Client: This site poses a mixed chemical problem: a mostly greasy helical face sits beside a polar, threonine-rich loop that carries an arginine. A binder has to bury oil on one side and satisfy hydrogen bonds and charge on the other. The target is a transcriptional regulatory protein, C-terminal domain, from Eubacteriales, a type of domain that typically binds DNA. The binder is a nanobody, and both chains are numbered sequentially from their first residue.
Target sequence: MRYYKNLSIDESNRTVKKEGQSIHLTAMEYQLFVTLLDHSGRVCSRNLLLSSAWHITTPIQTRTVDVHIAKLRKKLDLGQNDLKTVTRQGYALSG
Starting binder sequence: DVQLQASGGGSVQAGGSLRLSCVASQNIDDFFFMGWYRQVPGSQRERVALIVFDYTEYAGSVEGRFTISRDNAKNSIYLQMNNLKPEDSAVYYCRALDFGSYWGQGTQVTVSS

Folding the sequences together gives this model.
Amino acid sequence: MRYYKNLSIDESNRTVKKEGQSIHLTAMEYQLFVTLLDHSGRVCSRNLLLSSAWHITTPIQTRTVDVHIAKLRKKLDLGQNDLKTVTRQGYALSG
Amino acid sequence: DVQLQASGGGSVQAGGSLRLSCVASQNIDDFFFMGWYRQVPGSQRERVALIVFDYTEYAGSVEGRFTISRDNAKNSIYLQMNNLKPEDSAVYYCRALDFGSYWGQGTQVTVSS
């Protein structure tokens, strides 16, 4: 069981709860969130996120990371101070 | 429980074209990726094409001849195969990956010289 602010993460079942209430994440959204959580406080480049969550190991241009970050922010109610956009570098989940 | 249904195989003369289709039982944006694989008897399955949202990737042996695409409204991916060669004869499988790996049933492609 992992925690981030008011979120609890059950890694055995790949489920997330906010203050006891279940939040449905797709497999992609869950893997992206856990990748950010593993690097909490550090900037995750788009290439790191692509390799860790999408299994794409070559640098490519795609909007899939940006789209899924927006989905995470909305579903988990994470503001810019929680899930940060670091211009031209990537994204970071604050510690 | 994810189900994939592949279709579109058949017999064609060298230089011809075929289009494979694969219909998923759920929204295809929920997968890490989808792709097409092929297998000849006595060999391992090889990846032919991969699609992730707006990104595509191909095996070198088919690049320029095959095109993978998707239609989210139909929960489907496709493989347009042009300028087919006898070496392209194989059973073709579609695949979707999330935390599990899901395969469609194979569809036979046979290219006559």
């Amino acid at each position: 069981m992992r925690y981030y602010k008011n979120l609890s993460i059950d890694e055995s079942n790949r489920t997330v709860k906010k203050e006891g209430q279940s939040i449905h994440l797709t497999a992609m959204e869950y893997q992206l969130f856990v990748t950010l959580l593993d690097h909490s406080g550090r900037v995750c480049s788009r290439n790191l996120l692509l390799s860790s969550a999408w299994h794409i190991t070559t640098p490519i241009q795609t909007r899939t990371v940006d789209v899924h970050i927006a989905k995470l922010r909305k579903k988990l109610d994470l503001g810019q101070n929680d899930l940060k956009t670091v211009t031209r570098q990537g994204y970071a989940l604050s510690g | 429980d994810v189900q994939l249904q592949a279709s579109g195989g058949g017999s064609v003369q060298a230089g011809g074209s075929l289009r494979l289709s694969c219909v998923a039982s759920q929204n295809i944006d929920d997968f890490f990726f989808m792709g097409w694989y092929r297998q000849v008897p006595g060999s391992q399955r090889e990846r032919v094409a991969l699609i992730v949202f707006d990104y595509t990737e191909y095996a070198g042996s088919v690049e320029g001849r095959f095109t993978i695409s998707r239609d989210n409204a139909k929960n489907s991916i496709y493989l347009q195969m042009n300028n087919l060669k006898p070496e392209d004869s194989a059973v073709y499988y579609c695949r979707a990956l999330d935390f599990g790996s899901y395969w469609g049933q194979g569809t036979q492609v046979t290219v006559s010289s």

Consultant: Everything said here about binding comes from computed structures and model predictions, not from experiments. In the starting model, binder Phe32 (CDR1) lies against target Ala27, Met28, Gln31 and His55. CDR2 supplies Val52 against Trp54 and Ile56, Phe53 against Thr64 and Val67, Asp54 hydrogen-bonded to Thr62, and Tyr55 against Ile56 and Ile60. In CDR3, Asp98 meets Ala27, and Phe99 covers Arg14, Ala27 and Tyr30.

Client: Trial 1 pairs F32W in CDR1 with D54Y in CDR2. What do two larger aromatics do here?

Consultant: The pair is predicted to be deleterious, so the start remains the running best. Phe32 has its four-residue helical contact to lose, and Asp54 its hydrogen bond to Thr62. The model does not place the variant reliably, so its new contacts are unknown. One likely factor is that Tyr lacks the negative charge of Asp at the polar loop.

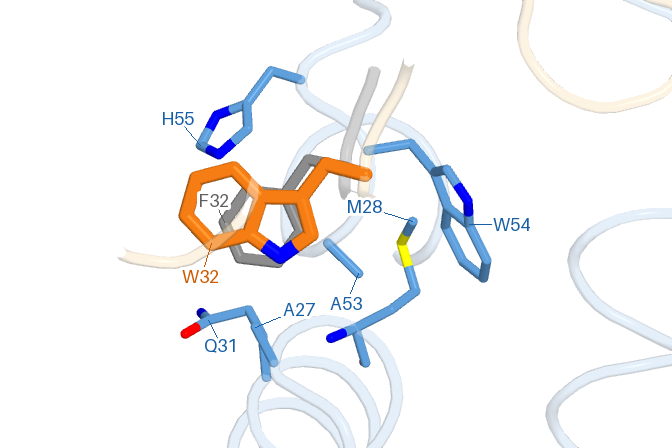
Close-up of F32W, with the old side chain gray, the new one orange and target residues Ala27, Met28, Gln31, Ala53, Trp54 and His55 blue. Here and below, any dashes link polar atoms that lie close in one sampled model; the description keeps to bonds found in a majority of the models.

Client: Trial 2 combines F32Y with F99V in CDR3. One swap adds a hydroxyl and the other trims an aromatic ring. How does it fare?

Consultant: This double swap is predicted to be deleterious, and neither change is kept. Phe99 spans target Arg14, Ala27 and Tyr30, while Phe32 covers its own patch around Met28. No trustworthy pose exists for the variant. Val is much smaller than Phe, so it probably covers less of that surface, though the share owed to each swap is unresolved.

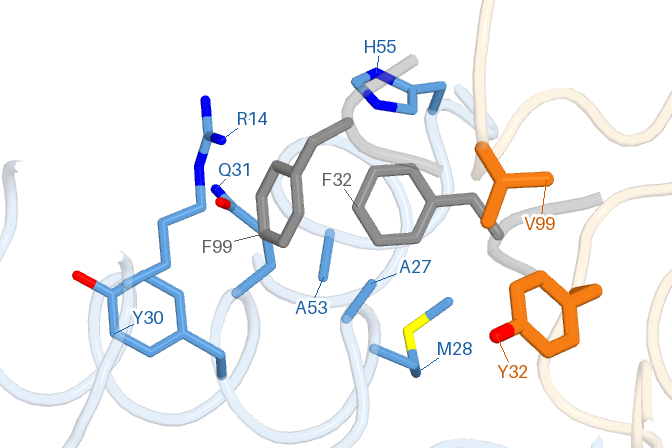
Close-up of F32Y and F99V laid onto the earlier pose, with target residues Arg14, Ala27, Met28, Tyr30, Gln31, Ala53 and His55.

Client: Trial 3 takes T56A in CDR2 and D98S in CDR3. What happens?

Consultant: Together they are predicted to be beneficial, and both carry forward into a new running best. Residue 56 has no steady target contact before or after. Asp98 sits against target Ala27, and Ser98 keeps only a faint touch there. Perhaps removing a charge from beside a nonpolar alanine helps, but the trial doesn't separate the two swaps.

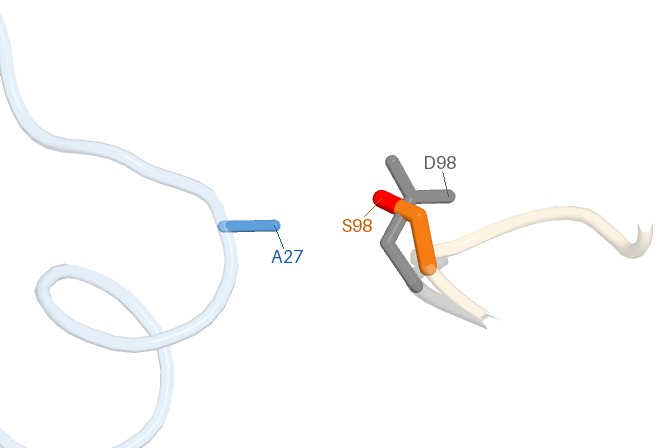
Close-up of D98S beside target residue Ala27.

Client: Trial 4 tries D30Q in CDR1 with D54E in CDR2. The second keeps the charge but lengthens the side chain. Is that tolerated?

Consultant: No: the pair is predicted to be strongly deleterious, and the running best stands. Asp30 rests against target Thr26. Asp54 hydrogen-bonds to Thr62 and to the backbone of Arg63. The variant's own contacts can't be read with confidence. Glu's extra length may disturb that compact arrangement, although D30Q could also contribute.

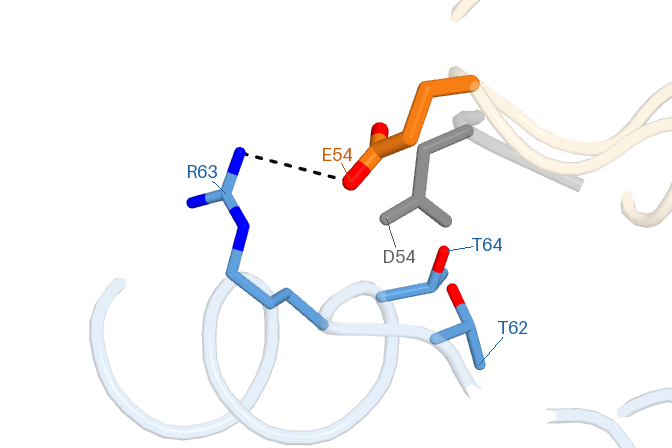
Close-up of D54E near target residues Thr62, Arg63 and Thr64.

Client: Trial 5 joins Y55L in CDR2 to S98D, which restores the original CDR3 aspartate. What is the verdict?

Consultant: It is predicted to be deleterious, so Tyr55 and Ser98 both stay. Tyr55 leans on target Ile60, and Ser98 only grazes Ala27. The new pose is too uncertain to show what replaces them. The returning charge beside Ala27 may hurt, in keeping with trial 3, but the loss of Tyr55 is an equally open explanation.

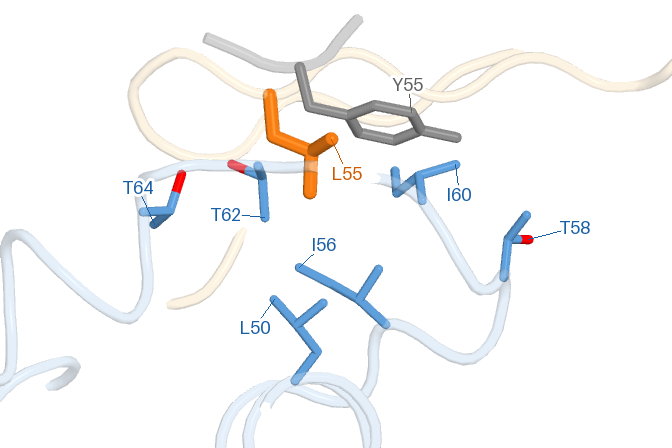
Close-up of Y55L among target residues Leu50, Ile56, Thr58, Ile60, Thr62 and Thr64.

Client: Trial 6 places two polar side chains, F32N in CDR1 and V52T in CDR2. Does the site accept them?

Consultant: The combination is predicted to be strongly deleterious and is dropped. Phe32 faces Ala27, Met28, Gln31 and His55, while Val52 faces Trp54 and Ile56, all on the target. How Asn and Thr would sit is not modelled dependably. The likely cost is polarity, since both swaps replace a greasy side chain at a largely greasy surface.

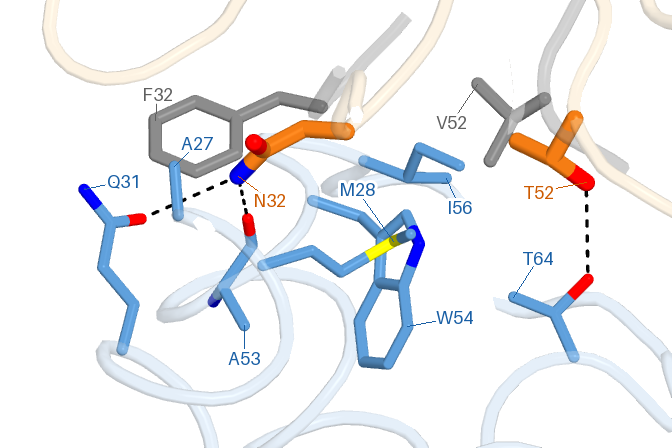
Close-up of F32N and V52T near target residues Ala27, Met28, Gln31, Ala53, Trp54, Ile56 and Thr64.

Client: Trial 7 uses D30E and F32D, both in CDR1. What does acid do at these places?

Consultant: It is predicted to be strongly deleterious, and the running best is unchanged. Asp30 touches target Thr26, and Phe32 holds the patch around Ala27 and Met28. The variant's contacts are again unclear. A charged Asp in place of Phe32 is a poor match for that nonpolar patch, which plausibly accounts for much of the loss, though D30E is not tested alone.

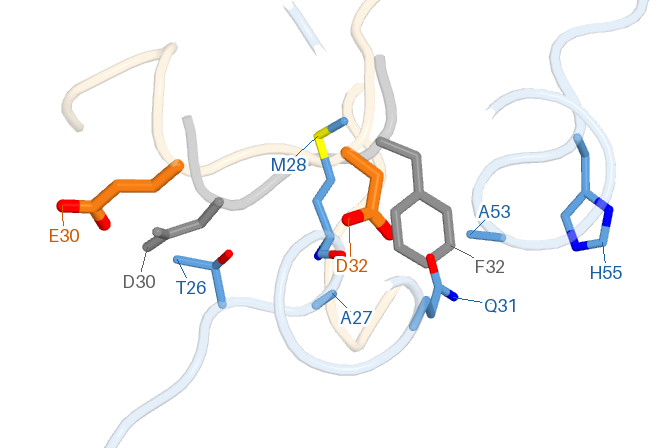
Close-up of F32D and D30E near target residues Thr26, Ala27, Met28, Gln31, Ala53 and His55.

Client: Trial 8 offers F53M in CDR2 and F99Y in CDR3, both fairly conservative. Do they pass?

Consultant: They are predicted to be strongly deleterious as a pair, so both phenylalanines remain. Phe53 sits on target Thr64 and Val67, and Phe99 on Arg14 and Ala27. With no dependable pose for the variant, the contacts don't explain so large a drop. Met does lack Phe's aromatic ring, and Tyr adds a polar hydroxyl, but either could be responsible.

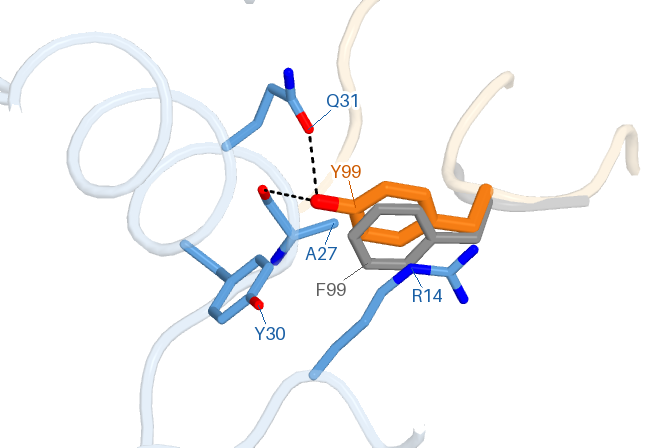
Close-up of F99Y near target residues Arg14, Ala27, Tyr30 and Gln31.

Client: Trial 9 pairs F33Y in CDR1 with E57K in CDR2. Neither original residue has a steady target contact. Does anything change?

Consultant: Yes, the pair is predicted to be beneficial, and both swaps join the running best. Tyr33 now rests against target Ile56, and Lys57 makes slight contact with Thr58. The added contact at Ile56 is a reasonable explanation, but the charge reversal at 57 may matter too.

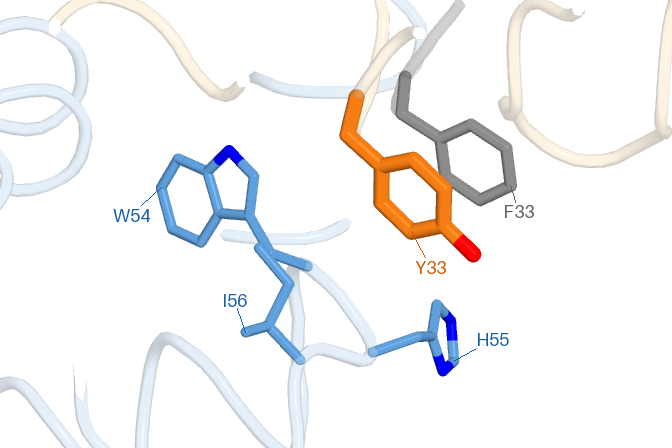
Close-up of F33Y near target residues Trp54, His55 and Ile56.

Client: Trial 10 strips one aromatic with F32G and enlarges another with F53W. Do they balance?

Consultant: They are predicted to be deleterious overall, and neither is adopted. Phe32 covers target Ala27, Met28, Gln31, Trp54 and His55; Gly32 leaves only weak touches on Met28 and Trp54. Trp53 retains Phe53's contacts with Arg63, Thr64 and Val67. Val52 also gains Thr62, and Asp54 gains Arg63. Gly has no side chain to cover the patch, which probably outweighs those gains.

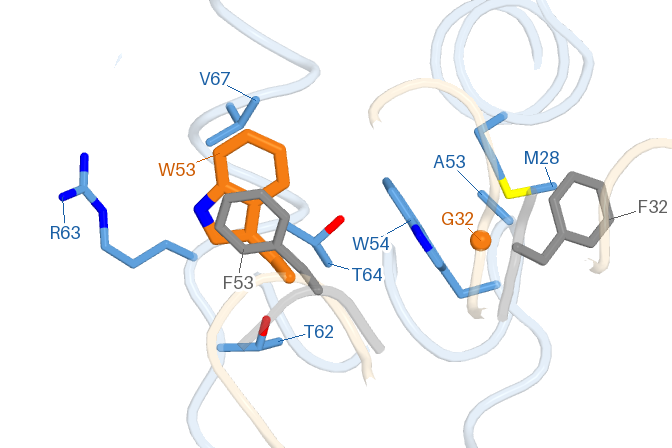
Close-up of F53W and F32G near target residues Met28, Ala53, Trp54, Thr62, Arg63, Thr64 and Val67.

Client: Trial 11 returns to F32W, this time with F53L. What does the new partner bring?

Consultant: The pair is predicted to be strongly deleterious, and the running best holds. Phe32 and Phe53 have the same target contacts as before trial 10, but the variant's pose is not reliable enough to compare. Leu lacks an aromatic ring and Trp is bulkier than Phe, so either side chain may fit poorly. F32W has now appeared in two unfavorable pairs, never alone.

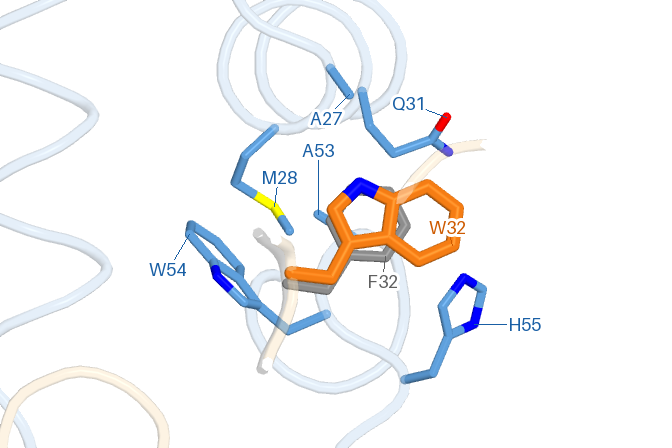
Close-up of F32W near target residues Ala27, Met28, Gln31, Ala53, Trp54 and His55.

Client: Trial 12 tests Y55I in CDR2 and L97F in CDR3. Would more grease help at 55?

Consultant: Not on this evidence: the pair is predicted to be strongly deleterious and is set aside. Tyr55 contacts target Ile60, while Leu97 has no steady contact. The replacement contacts are unresolved. Ile cannot offer the hydrogen-bonding group that Tyr carries, which may count near a polar loop, but L97F clouds the reading.

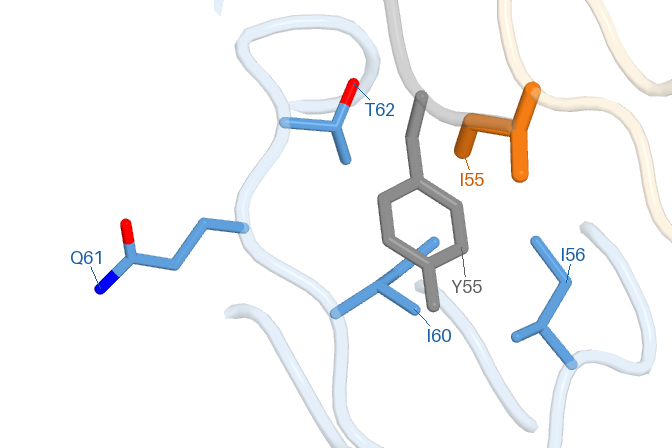
Close-up of Y55I near target residues Ile56, Ile60, Gln61 and Thr62.

Client: Trial 13 goes larger in CDR1 with Y33W and smaller in CDR2 with Y55S. What comes of that?

Consultant: This pair is predicted to be strongly beneficial, and both swaps enter the running best. Trp33 keeps target Ile56 and adds a hydrogen bond to the backbone of Trp54. Ser55 keeps Ile60, adds Thr62 and hydrogen-bonds to the backbone of Gln61. Elsewhere, Leu50 reaches Ile56, Leu97 reaches His55, and Lys57 hydrogen-bonds to the backbone of Pro59; Asp30 loses Thr26. The new polar contacts alongside retained greasy ones probably drive the gain, with credit shared between the swaps.

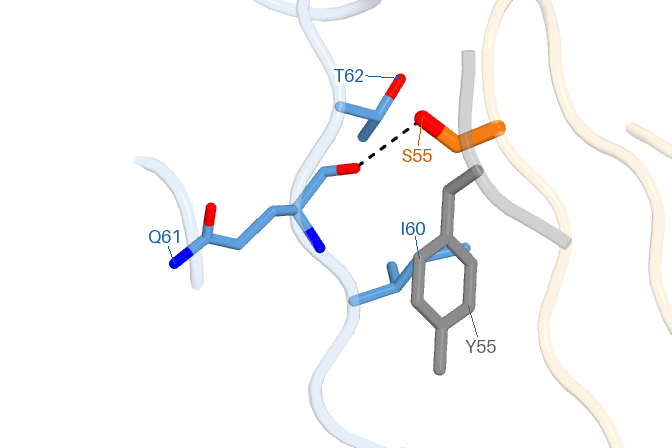
Close-up of Y55S near target residues Ile60, Gln61 and Thr62.

Client: Trial 14 puts V52F beside A56T, which restores the original threonine. Does CDR2 have room?

Consultant: The pair is predicted to be strongly deleterious, so Val52 and Ala56 stay. Val52 contacts target Ile56 and Thr64, and Ala56 only brushes Ile60. The variant lacks a dependable pose. Phe is much bulkier than Val and may crowd this spot, though A56T is not excluded as a cause.

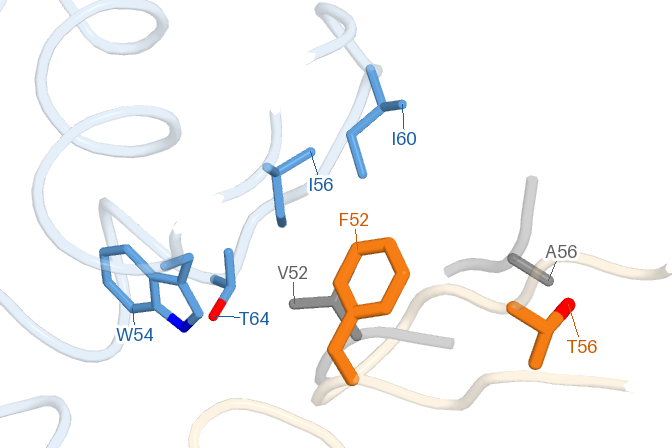
Close-up of V52F and A56T near target residues Trp54, Ile56, Ile60 and Thr64.

Client: Trial 15 adds a hydroxyl with F53Y and a negative charge with F99E. Could the acid suit the nearby target arginine?

Consultant: The pair is predicted to be strongly deleterious, and neither swap is retained. Tyr53 keeps Arg63, Thr64 and Val67. Glu99 holds only Ala27, losing Arg14 and Tyr30, so no partnership with that arginine appears. Phe32 shifts from His55 to Ala53 and Trp54; Val52 gains Ile60, while Leu50 loses Ile56. Replacing a greasy aromatic with a charged chain at 99 is the likelier problem.

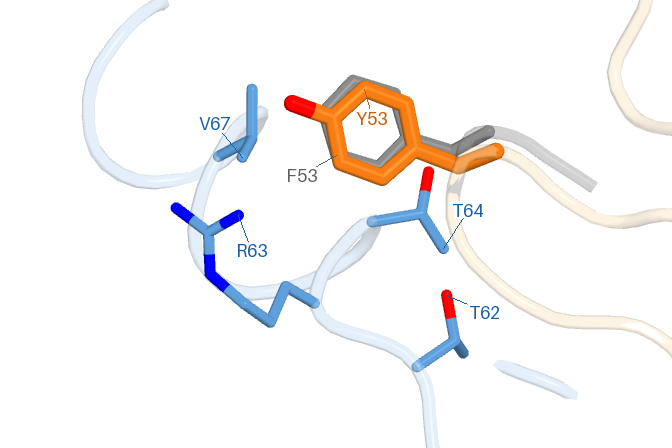
Close-up of F53Y near target residues Thr62, Arg63, Thr64 and Val67.

Client: Trial 16 sets F53I in CDR2 with L97F in CDR3. How do they do?

Consultant: Together they are predicted to be deleterious, and the running best is unchanged. Ile53 loses target Arg63, Thr64 and Val67 and touches Met28 instead. Phe97 keeps His55. Phe32 trades His55 for Trp54, Leu50 loses Ile56, and Asp54 gains a hydrogen bond to Thr64. Ile is smaller than Phe and not aromatic, which may explain the lost coverage.

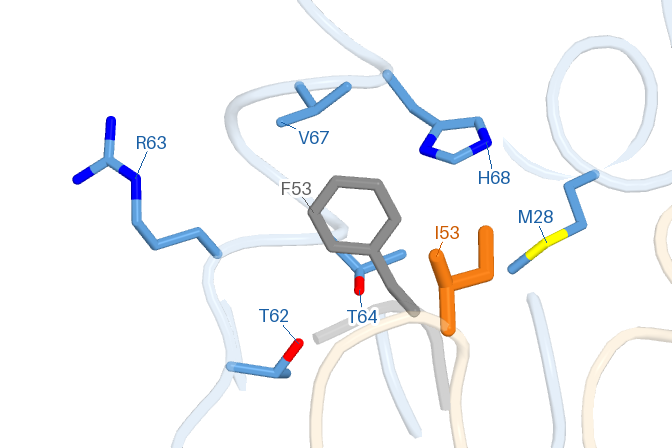
Close-up of F53I near target residues Met28, Thr62, Arg63, Thr64, Val67 and His68.

Client: Which design stands at the end, and what does it carry?

Consultant: The overall best is the design from trial 13, with F33W, Y55S, T56A, E57K and D98S relative to the start. It is predicted to be strongly beneficial compared with that start.
Final binder sequence: DVQLQASGGGSVQAGGSLRLSCVASQNIDDFFWMGWYRQVPGSQRERVALIVFDSAKYAGSVEGRFTISRDNAKNSIYLQMNNLKPEDSAVYYCRALSFGSYWGQGTQVTVSS

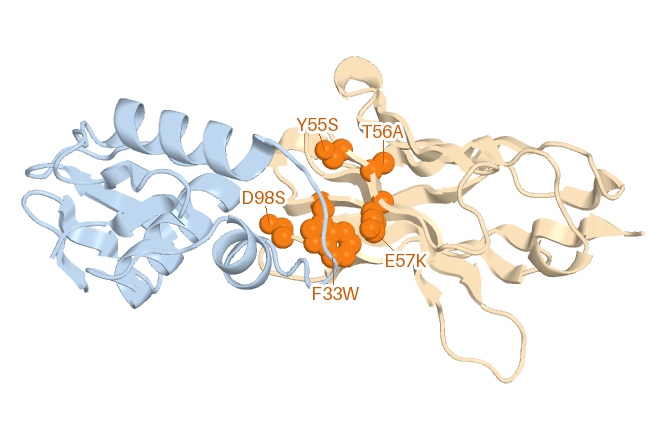
The whole final complex, with the target pale blue, the binder pale orange and the side chains that differ from the start shown as orange spheres.

Client: What, then, does this target want from a binder?

Consultant: The predictions favor Phe at 32, 53 and 99, where it covers the helical face and the Arg63 to Val67 stretch. Every replacement tried at these positions falls in an unfavorable pair, whether polar, charged, smaller or larger, though none is tested alone. They also favor a modest greasy residue at 52, where Val outlasts Thr and Phe.

Along the loop, the need is for compact polarity. Asp54 hydrogen-bonds to Thr62 and the backbone of Arg63 and forms a salt bridge with Arg63; the pairs containing Tyr or Glu there both fare worse. Ser55 suits the backbone of Gln61, whereas Leu and Ile appear only in losing pairs. Trp33 combines an aromatic surface for Ile56 with a hydrogen bond to the backbone of Trp54, and Lys57 reaches the backbone of Pro59. Framework Arg47 adds a hydrogen bond to Thr58.

Beside Ala27, an uncharged Ser98 looks preferable to Asp, and Ala56 to Thr, but both rest on paired swaps. The main things to avoid are charge or lost bulk on the greasy face, and greasy replacements where the loop offers hydrogen bonds.